Client: The target is PTS sugar transporter subunit IIA from Nitrospinota.

Target sequence: MKISEILSEDFIIANLEPKTKSGVLETLCRFLKEKGIIKDDITLQEALLEREKLGSTGIGENVAIPHAKSDDIDRIFCVFGKSDNGIEYESLDQKPVNFVCLLLAPSNSTGQHLKALARIARLLKSQNLREDILKAKDAAGIYSLILNEDSKFI

Starting minibinder: MEIIIKIFELFHDEFKRIVEEGLNEEELEKLFKKVLKKFKEYTGGEIDDETKEFIEEIFFFQVIQAMQ

A model of the two together, with the target as the first chain:
Amino acid sequence: MKISEILSEDFIIANLEPKTKSGVLETLCRFLKEKGIIKDDITLQEALLEREKLGSTGIGENVAIPHAKSDDIDRIFCVFGKSDNGIEYESLDQKPVNFVCLLLAPSNSTGQHLKALARIARLLKSQNLREDILKAKDAAGIYSLILNEDSKFI
Amino acid sequence: MEIIIKIFELFHDEFKRIVEEGLNEEELEKLFKKVLKKFKEYTGGEIDDETKEFIEEIFFFQVIQAMQ
């Protein structure tokens, strides 16, 4: 797959202001509602927080990939956010999170959610990509860096 | 729970290979579908949405471990 199938430049937040897990999840859900992707940001936020109770989606290396399913959508959507100052996310490695990729899949999806997760994880495993994203000034710069890294994979 | 553990043991070598070969997302999706099919064979029925989501979360955690 290509990352451009699930992520567009319009879905990149160049600087996330919240400093806590719950604050950033609220911000991302409100963003999706304001974009018209979902109808109820409160319900989605509750689902994401409930998922976090099973184990943090802060996967280490300053990366978090919160994820949920929704009845409001018919395809996978991704929202990518960068935090310059770091987020207290309760990550598995106990480090702050600078890169958040929210993954939203249709409630009836089978395996497409996991495929998108694997692609995102492969991309963000690159320390060079993460460092370059921290230096980027805006969403367009971030998106260009992500697309360039994605071009290295089939 | 016990059925899920047995199924993951059955596919352990294939998962390990996918991870060692660079975590190809298409192969991971194919493996996930094989796991679901085997679960249906063991249970003789359809898989409810909660069970599918639980299996997806196990795969999520294994992807995380591959990043370490």

Consultant: All structures and binding outcomes here are computed, with no experiment behind them.

Client: The binder's Glu25 forms salt bridges with target Arg119 and Arg122, and Glu26 with Lys115. Its Met67 touches target Ile59, Ala121 and Lys125, while Ala66 has no steady contact. Does E25N+E26V+A66E+M67K hurt predicted binding?

Consultant: Yes, badly. No reliable pose emerges. Losing acids beside basic target residues may contribute, but the mutations can't be separated. The starting design remains the baseline.

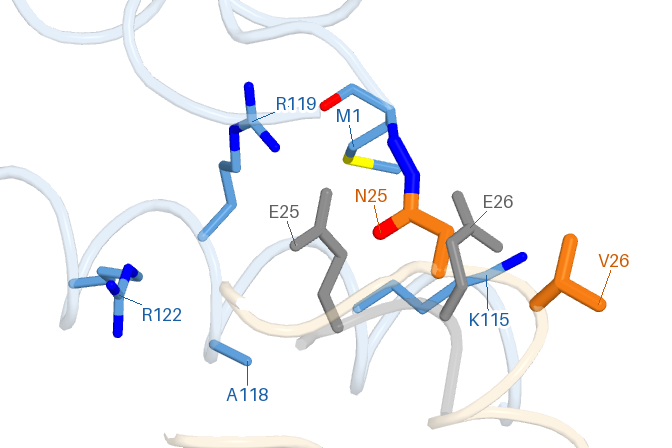
E25N and E26V near target Lys115, Arg119 and Arg122, with old side chains gray, new ones orange and target residues blue. Throughout, dashed lines are the polar contacts of just the one model drawn; the text counts only contacts that most of the models share.

Client: What does A66V alone, at that non-contacting position, do to the predicted strength of the complex?

Consultant: Nothing notable. Valine makes no lasting contact either, which probably explains it. The baseline stays.

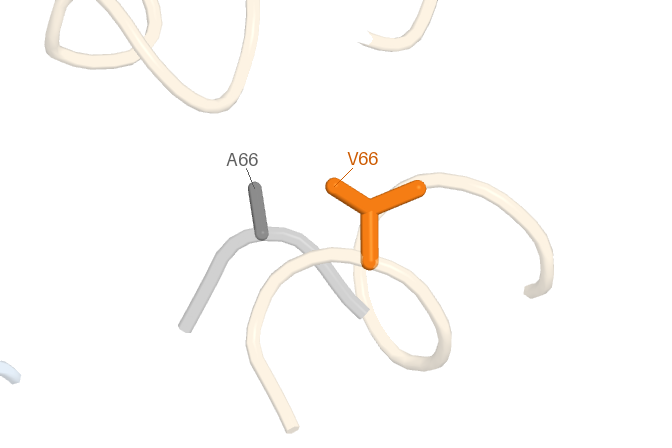
A66V, with no target residue close enough to draw.

Client: The binder's Gly22 backbone hydrogen-bonds to target Arg122, Glu25 pairs with the arginines, Leu28 touches target Leu114, and Phe54 has no steady partner. Would you expect G22Q+E25F+L28Y+F54Q to bind more strongly or weakly?

Consultant: More strongly, and this becomes the baseline. Gln22 hydrogen-bonds to target Arg122, and Gln54 stays free. On the second binder helix, Phe25 lies against target Ala118, Arg119, Arg122 and Phe153, and Tyr28 against Lys115 and Ala118. Rings can cover the greasy stems of basic side chains, perhaps outweighing the lost salt bridges, though no single mutation earns the credit.

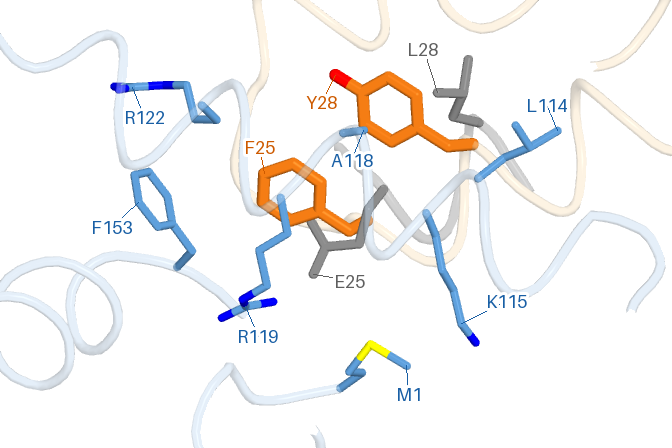
E25F and L28Y near target Lys115, Ala118, Arg119, Arg122 and Phe153.

Client: Binder Leu23 now touches target Phe153 and Ile154, Tyr28 sits as described, Glu29 pairs with target Lys115, and Glu57 with Arg51. Is L23I+Y28K+E29M+E57Y predicted to be harmful or helpful?

Consultant: Very harmful, apparently, so it is dropped. The binder has no dependable placement. Removing acids and putting lysine near target Lys115 could create repulsion.

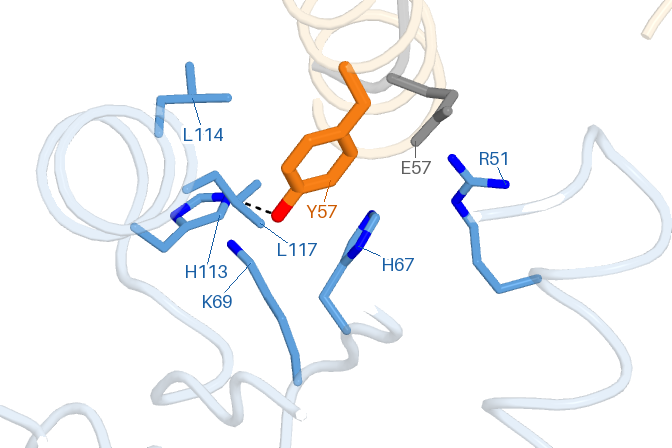
E57Y near target Arg51, His67 and Lys69.

Client: Binder Phe25 covers target Ala118, Arg119, Arg122 and Phe153. Is F25A a predicted upgrade?

Consultant: No, a large downgrade. Alanine reaches only target Lys115, and binder Leu23 loses its backbone bond to target Ile154. In this baseline, the ring seems to anchor that end of the interface, so it stays.

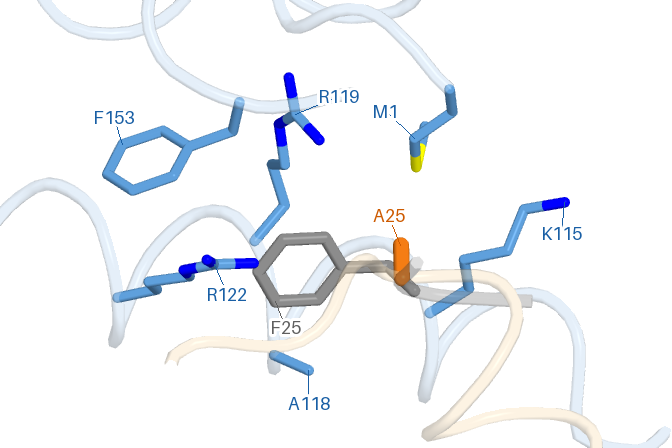
F25A near target Lys115, Ala118, Arg119, Arg122 and Phe153.

Client: Phe60, on the third binder helix, nestles against target Ile59, His67 and Leu117. Does F60V hurt modelled binding?

Consultant: Yes, severely, and it is rejected. No convincing complex forms. Valine is hydrophobic too, but probably too short to fill that site.

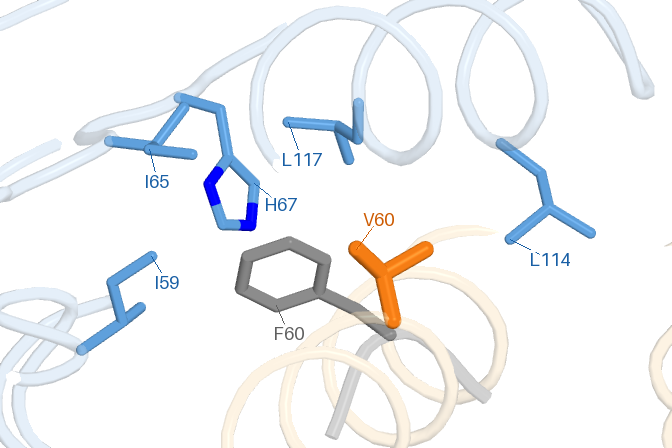
F60V near target Ile59, His67 and Leu117.

Client: Binder Glu57 pairs with target Arg51 and hydrogen-bonds to His67, while Val63 grazes target Ala118. What does E57A+V63I do to the complex's computed strength?

Consultant: It strengthens it, giving a new baseline. Ala57 rests on target Leu54, and Ile63 reaches Ala118 properly. Closer nonpolar packing may repay the lost polar bonds, though either mutation could be responsible.

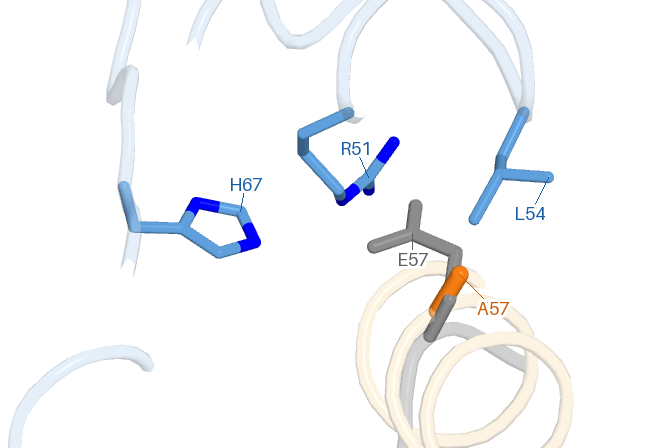
E57A near target Arg51, Leu54 and His67.

Client: Binder Phe32 lies on target Thr110, Gly111 and Leu114, and Glu56 forms a salt bridge with target Lys69. Would F32Y+E56P give a stronger or weaker binder in the prediction?

Consultant: Much weaker, with no trustworthy pose, so the baseline holds. Proline removes the charge and may distort the helix, while tyrosine's hydroxyl might crowd a close fit.

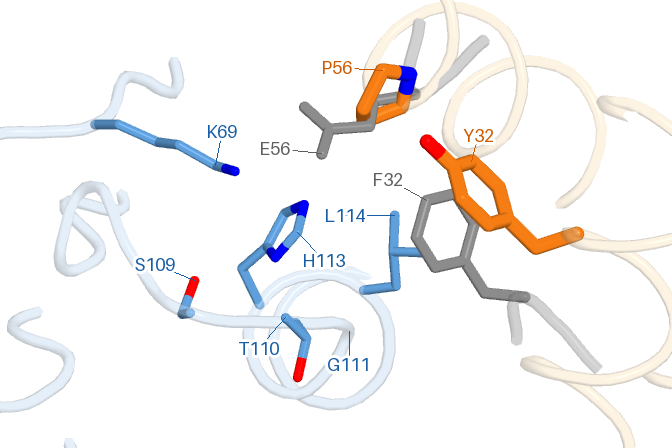
F32Y and E56P near target Lys69, Thr110, Gly111 and Leu114.

Client: Binder Leu23 touches target Phe153 and Ile154, and Met67 touches Ala118, Ala121 and Arg122. Binder Lys33 and Gln68 just brush target Thr110 and Ile59, respectively. Is L23F+K33F+M67N+Q68F expected to harm or help?

Consultant: To harm, greatly, so it is discarded. The rings all find partners: Phe23 meets target Arg122, Phe33 meets Thr110, and Phe68 meets Ile59, Glu61 and Lys125. But Asn67 keeps only a backbone bond to target Lys125. Those gains may not replace the packing that leucine and methionine supplied.

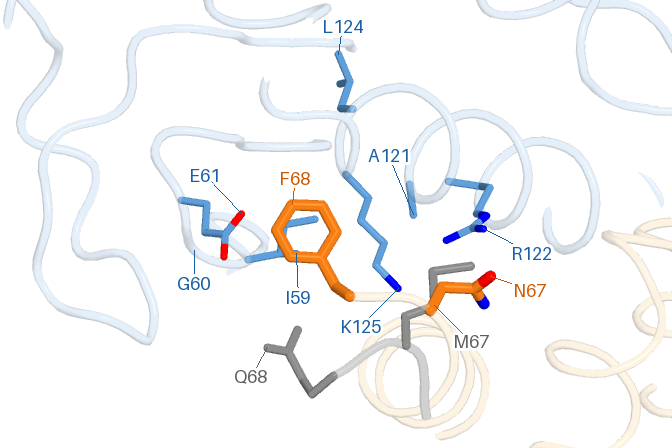
M67N and Q68F near target Ile59, Glu61, Ala121 and Lys125.

Client: Binder Phe25 still covers target Ala118, Arg119, Arg122 and Phe153. With Ala57 and Ile63 in place, is F25A a predicted upgrade?

Consultant: Yes, an upgrade, and the new baseline. Ala25 sits against target Gly111, Gln112 and Lys115. The binder's Val19 backbone now bonds to target Arg122, and its Gln22 to Lys115 and Ile154. A small side chain seemingly lets this region settle differently. The same mutation lost before E57A+V63I, so its value depends on the rest of the binder.

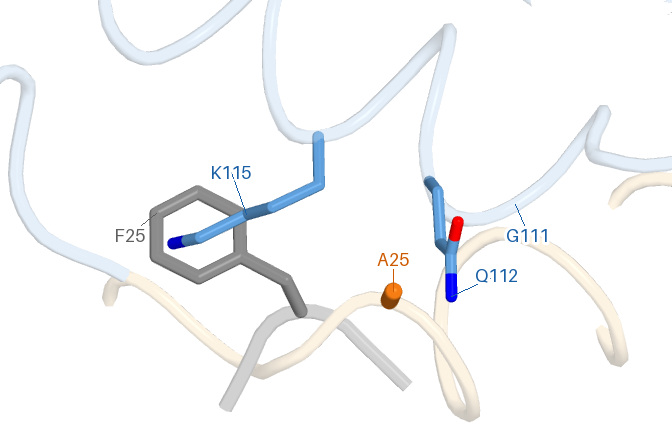
F25A near target Gly111, Gln112 and Lys115, with the old binder laid onto the new pose.

Client: Binder Ile3 has no steady contact, and Ile64 touches target Ile59. Does I3M+I64V hurt predicted binding?

Consultant: No, it is essentially unchanged, as is the baseline. Met3 stays free and Val64 still reaches target Ile59, so the shorter side chain appears sufficient.

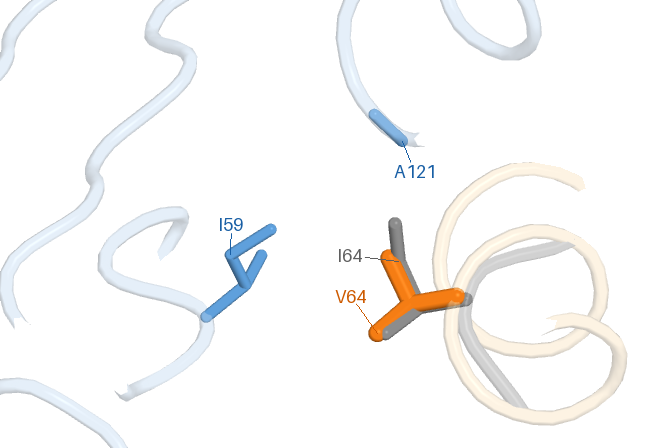
I64V near target Ile59 and Ala121.

Client: Binder Glu56 pairs with target Lys69. What does E56Y do to the modelled strength of the complex?

Consultant: It weakens it, so glutamate stays. Tyrosine touches target His67, Lys69, Thr110, Leu114 and Leu117, and hydrogen-bonds to His113. That broader contact apparently cannot replace the charge pairing.

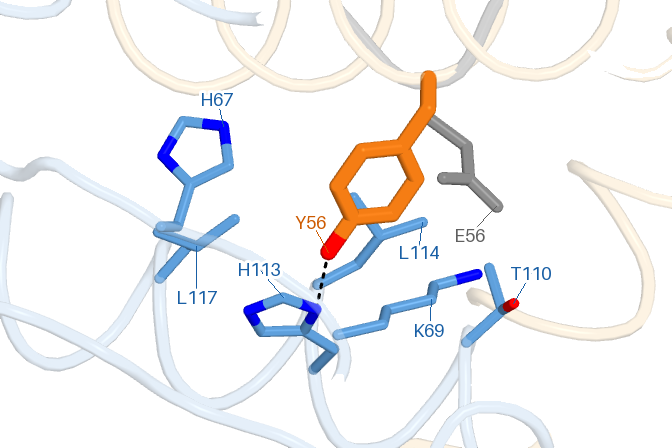
E56Y near target His67, Lys69, Thr110, His113, Leu114 and Leu117.

Client: The binder's Val19 backbone bonds to target Arg122, and Glu21 skims Ile154. Its Ala57 touches target Arg51 and Leu54, and Ile64 touches Ile59. Would you expect V19K+E21S+A57D+I64M to be stronger or weaker?

Consultant: Far weaker, and it is set aside. Asp57 pairs with target Arg51, and Met64 extends to Ile65 and Leu117. However, the pose shifts, Lys19 and Ser21 have no steady partners, and binder Gln22 loses its bonds to target Lys115 and Ile154. Disturbing that region may outweigh the gains.

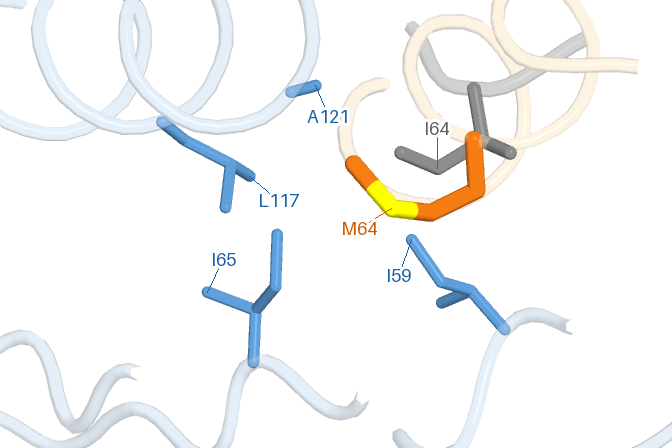
I64M near target Ile59, Ile65, Leu117 and Ala121.

Client: Binder Glu29 hydrogen-bonds to the target's Gly111 backbone, and Met67 spans target Ala118, Ala121 and Arg122. Is E29Q+M67L harmful or helpful in the model?

Consultant: Very harmful, apparently, so the baseline stands. Gln29 moves to target Gln112, Leu67 no longer reaches Ala118, and binder Gln22 again loses those bonds. Even conservative swaps may unsettle this fit.

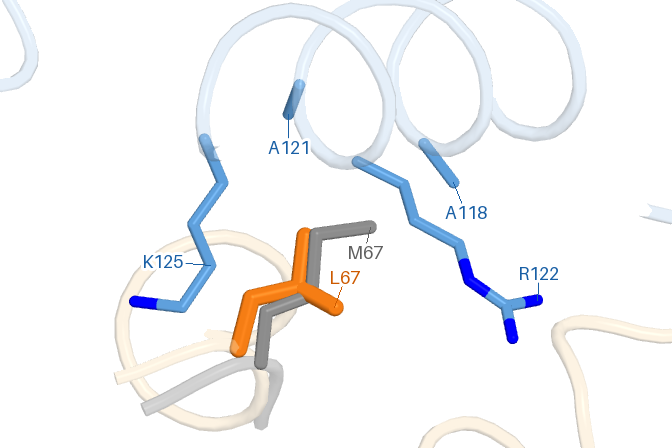
M67L near target Ala118, Ala121 and Arg122.

Client: Binder Gln54 only grazes target Leu54, while Glu56 pairs with target Lys69. Is Q54S+E56Q a predicted upgrade?

Consultant: No, a steep downgrade without a credible pose, and it isn't kept. Glutamine has glutamate's shape but no charge, again suggesting that the salt bridge matters, although Ser54 could contribute.

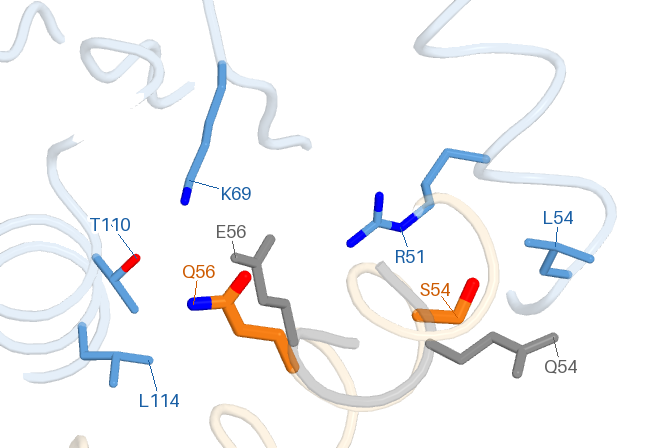
E56Q and Q54S near target Arg51, Leu54 and Lys69.

Client: Binder Ala25 tucks against target Gly111, Gln112 and Lys115. Does A25M hurt computed binding?

Consultant: Yes, greatly, so alanine stays. Methionine contacts target Lys115, Ala118 and Arg119. Salt bridges to Lys115 return, but the backbone bonds from binder Val19 and Gln22 vanish. Its bulk probably prevents the arrangement alanine allows.

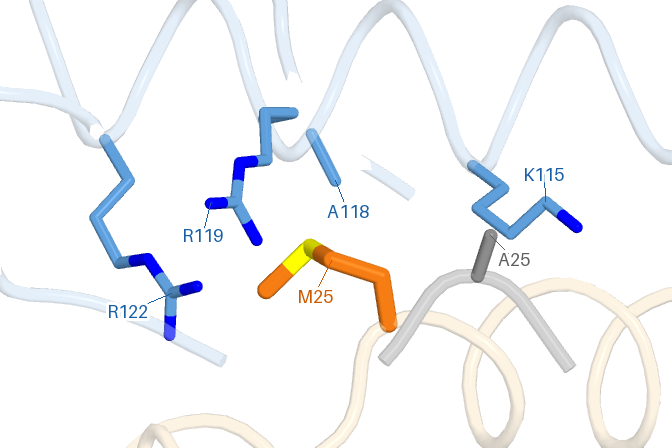
A25M near target Lys115, Ala118 and Arg119, with the old binder laid onto the new pose.

Client: Beside Ala25, binder Tyr28 touches target Gly111, Leu114 and Lys115. Binder Ile64 meets target Ile59, and Met67 meets Ala118, Ala121 and Arg122. What does A25V+Y28F+I64M+M67F do to predicted strength?

Consultant: It weakens the complex and isn't adopted. Met64 adds target Ala121 and Phe67 adds Lys125, but Val25 and Phe28 move toward target Ala118, and the same backbone bonds disappear. The resemblance to A25M suggests bulk at position 25, without isolating it.

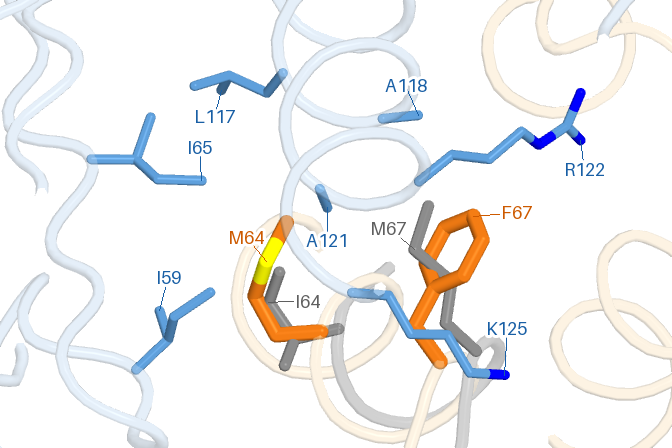
M67F and I64M near target Ile59, Ala118, Ala121, Arg122 and Lys125.

Client: Binder Gln22 bonds to target Lys115 and Ile154, and Gln54 brushes Leu54. Binder Phe59 rests on target Leu114, and Phe61 on Gly55, Ser56 and Leu92. Would Q22E+Q54Y+F59K+F61H be predicted stronger or weaker?

Consultant: Much weaker, leaving the baseline in place. No reliable complex emerges, plausibly because charged or polar groups replace rings that cover nonpolar surface.

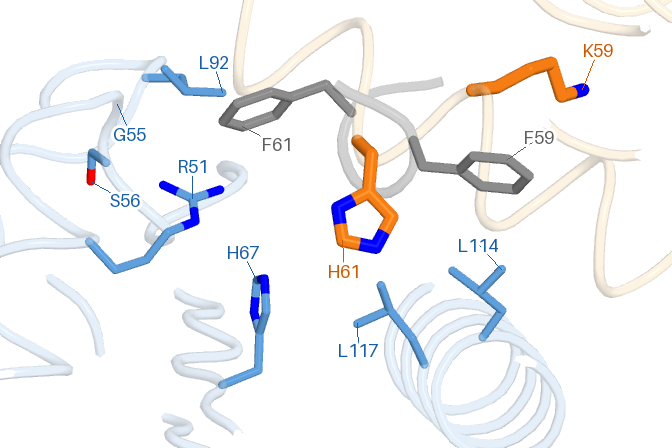
F61H and F59K near target Gly55, Ser56, Leu92 and Leu114.

Client: Binder Tyr28 lies along target Gly111, Leu114 and Lys115, and Ile64 against Ile59. Is Y28L+I64Y expected to be harmful or helpful?

Consultant: Very harmful, so it is dropped. Leu28 hardly reaches target Leu114, Tyr64 still meets only Ile59, and the Val19 and Gln22 backbone bonds are lost. The ring at 28 may support that arrangement, though Tyr64 could share the blame.

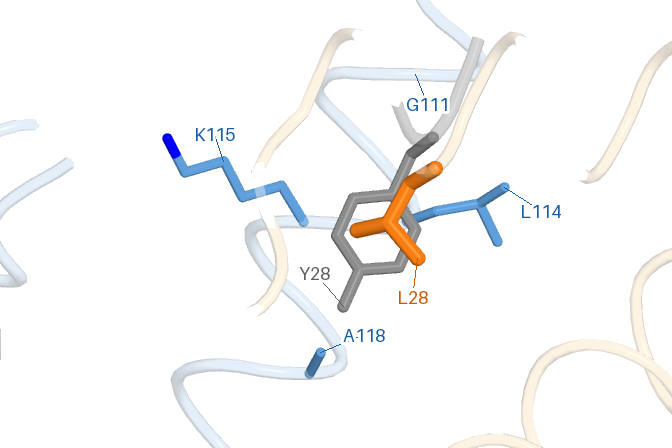
Y28L near target Gly111, Leu114 and Lys115.

Client: Which candidate is best overall?

Consultant: The one carrying G22Q+E25A+L28Y+F54Q+E57A+V63I, predicted to bind far better than the start, with a confidently modelled interface.

Final sequence: MEIIIKIFELFHDEFKRIVEEQLNAEEYEKLFKKVLKKFKEYTGGEIDDETKEQIEAIFFFQIIQAMQ

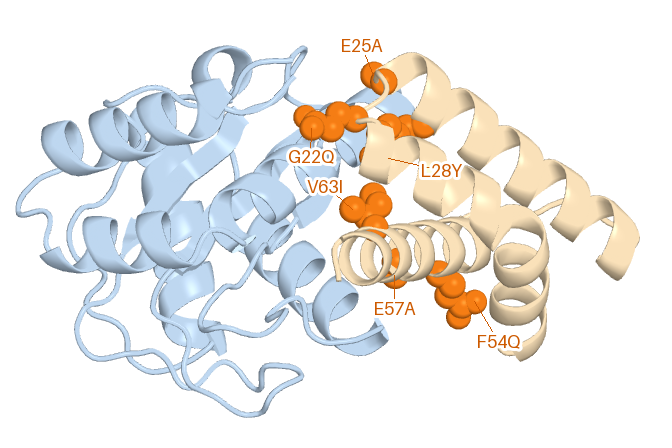
The final complex, with the target pale blue, the binder pale orange and side chains that differ from the start as orange spheres.

Client: What does this target want from a binder?

Consultant: The predictions favor a hydrophobic core, with binder Phe60 against target Ile59, Ile65, His67 and Leu117, and an acid at binder position 56 facing target Lys69. Single mutations support both.

They also favor aromatic rings at binder positions 28, 32, 59 and 61, Ile63 and Met67 over target Ala118, alanine at 57, and Glu29 beside target Gly111, though that evidence comes from combined mutations. Position 64 accepts isoleucine or valine. With Ala57 and Ile63 present, position 25 does best small, apparently letting binder Val19, Gln22 and Leu23 bond through their backbones to target Arg122 and Lys115.

Avoid shrinking Phe60, neutralizing Glu56, enlarging Ala25 or making the core polar. Extra contacts or salt bridges alone do not ensure better predicted binding.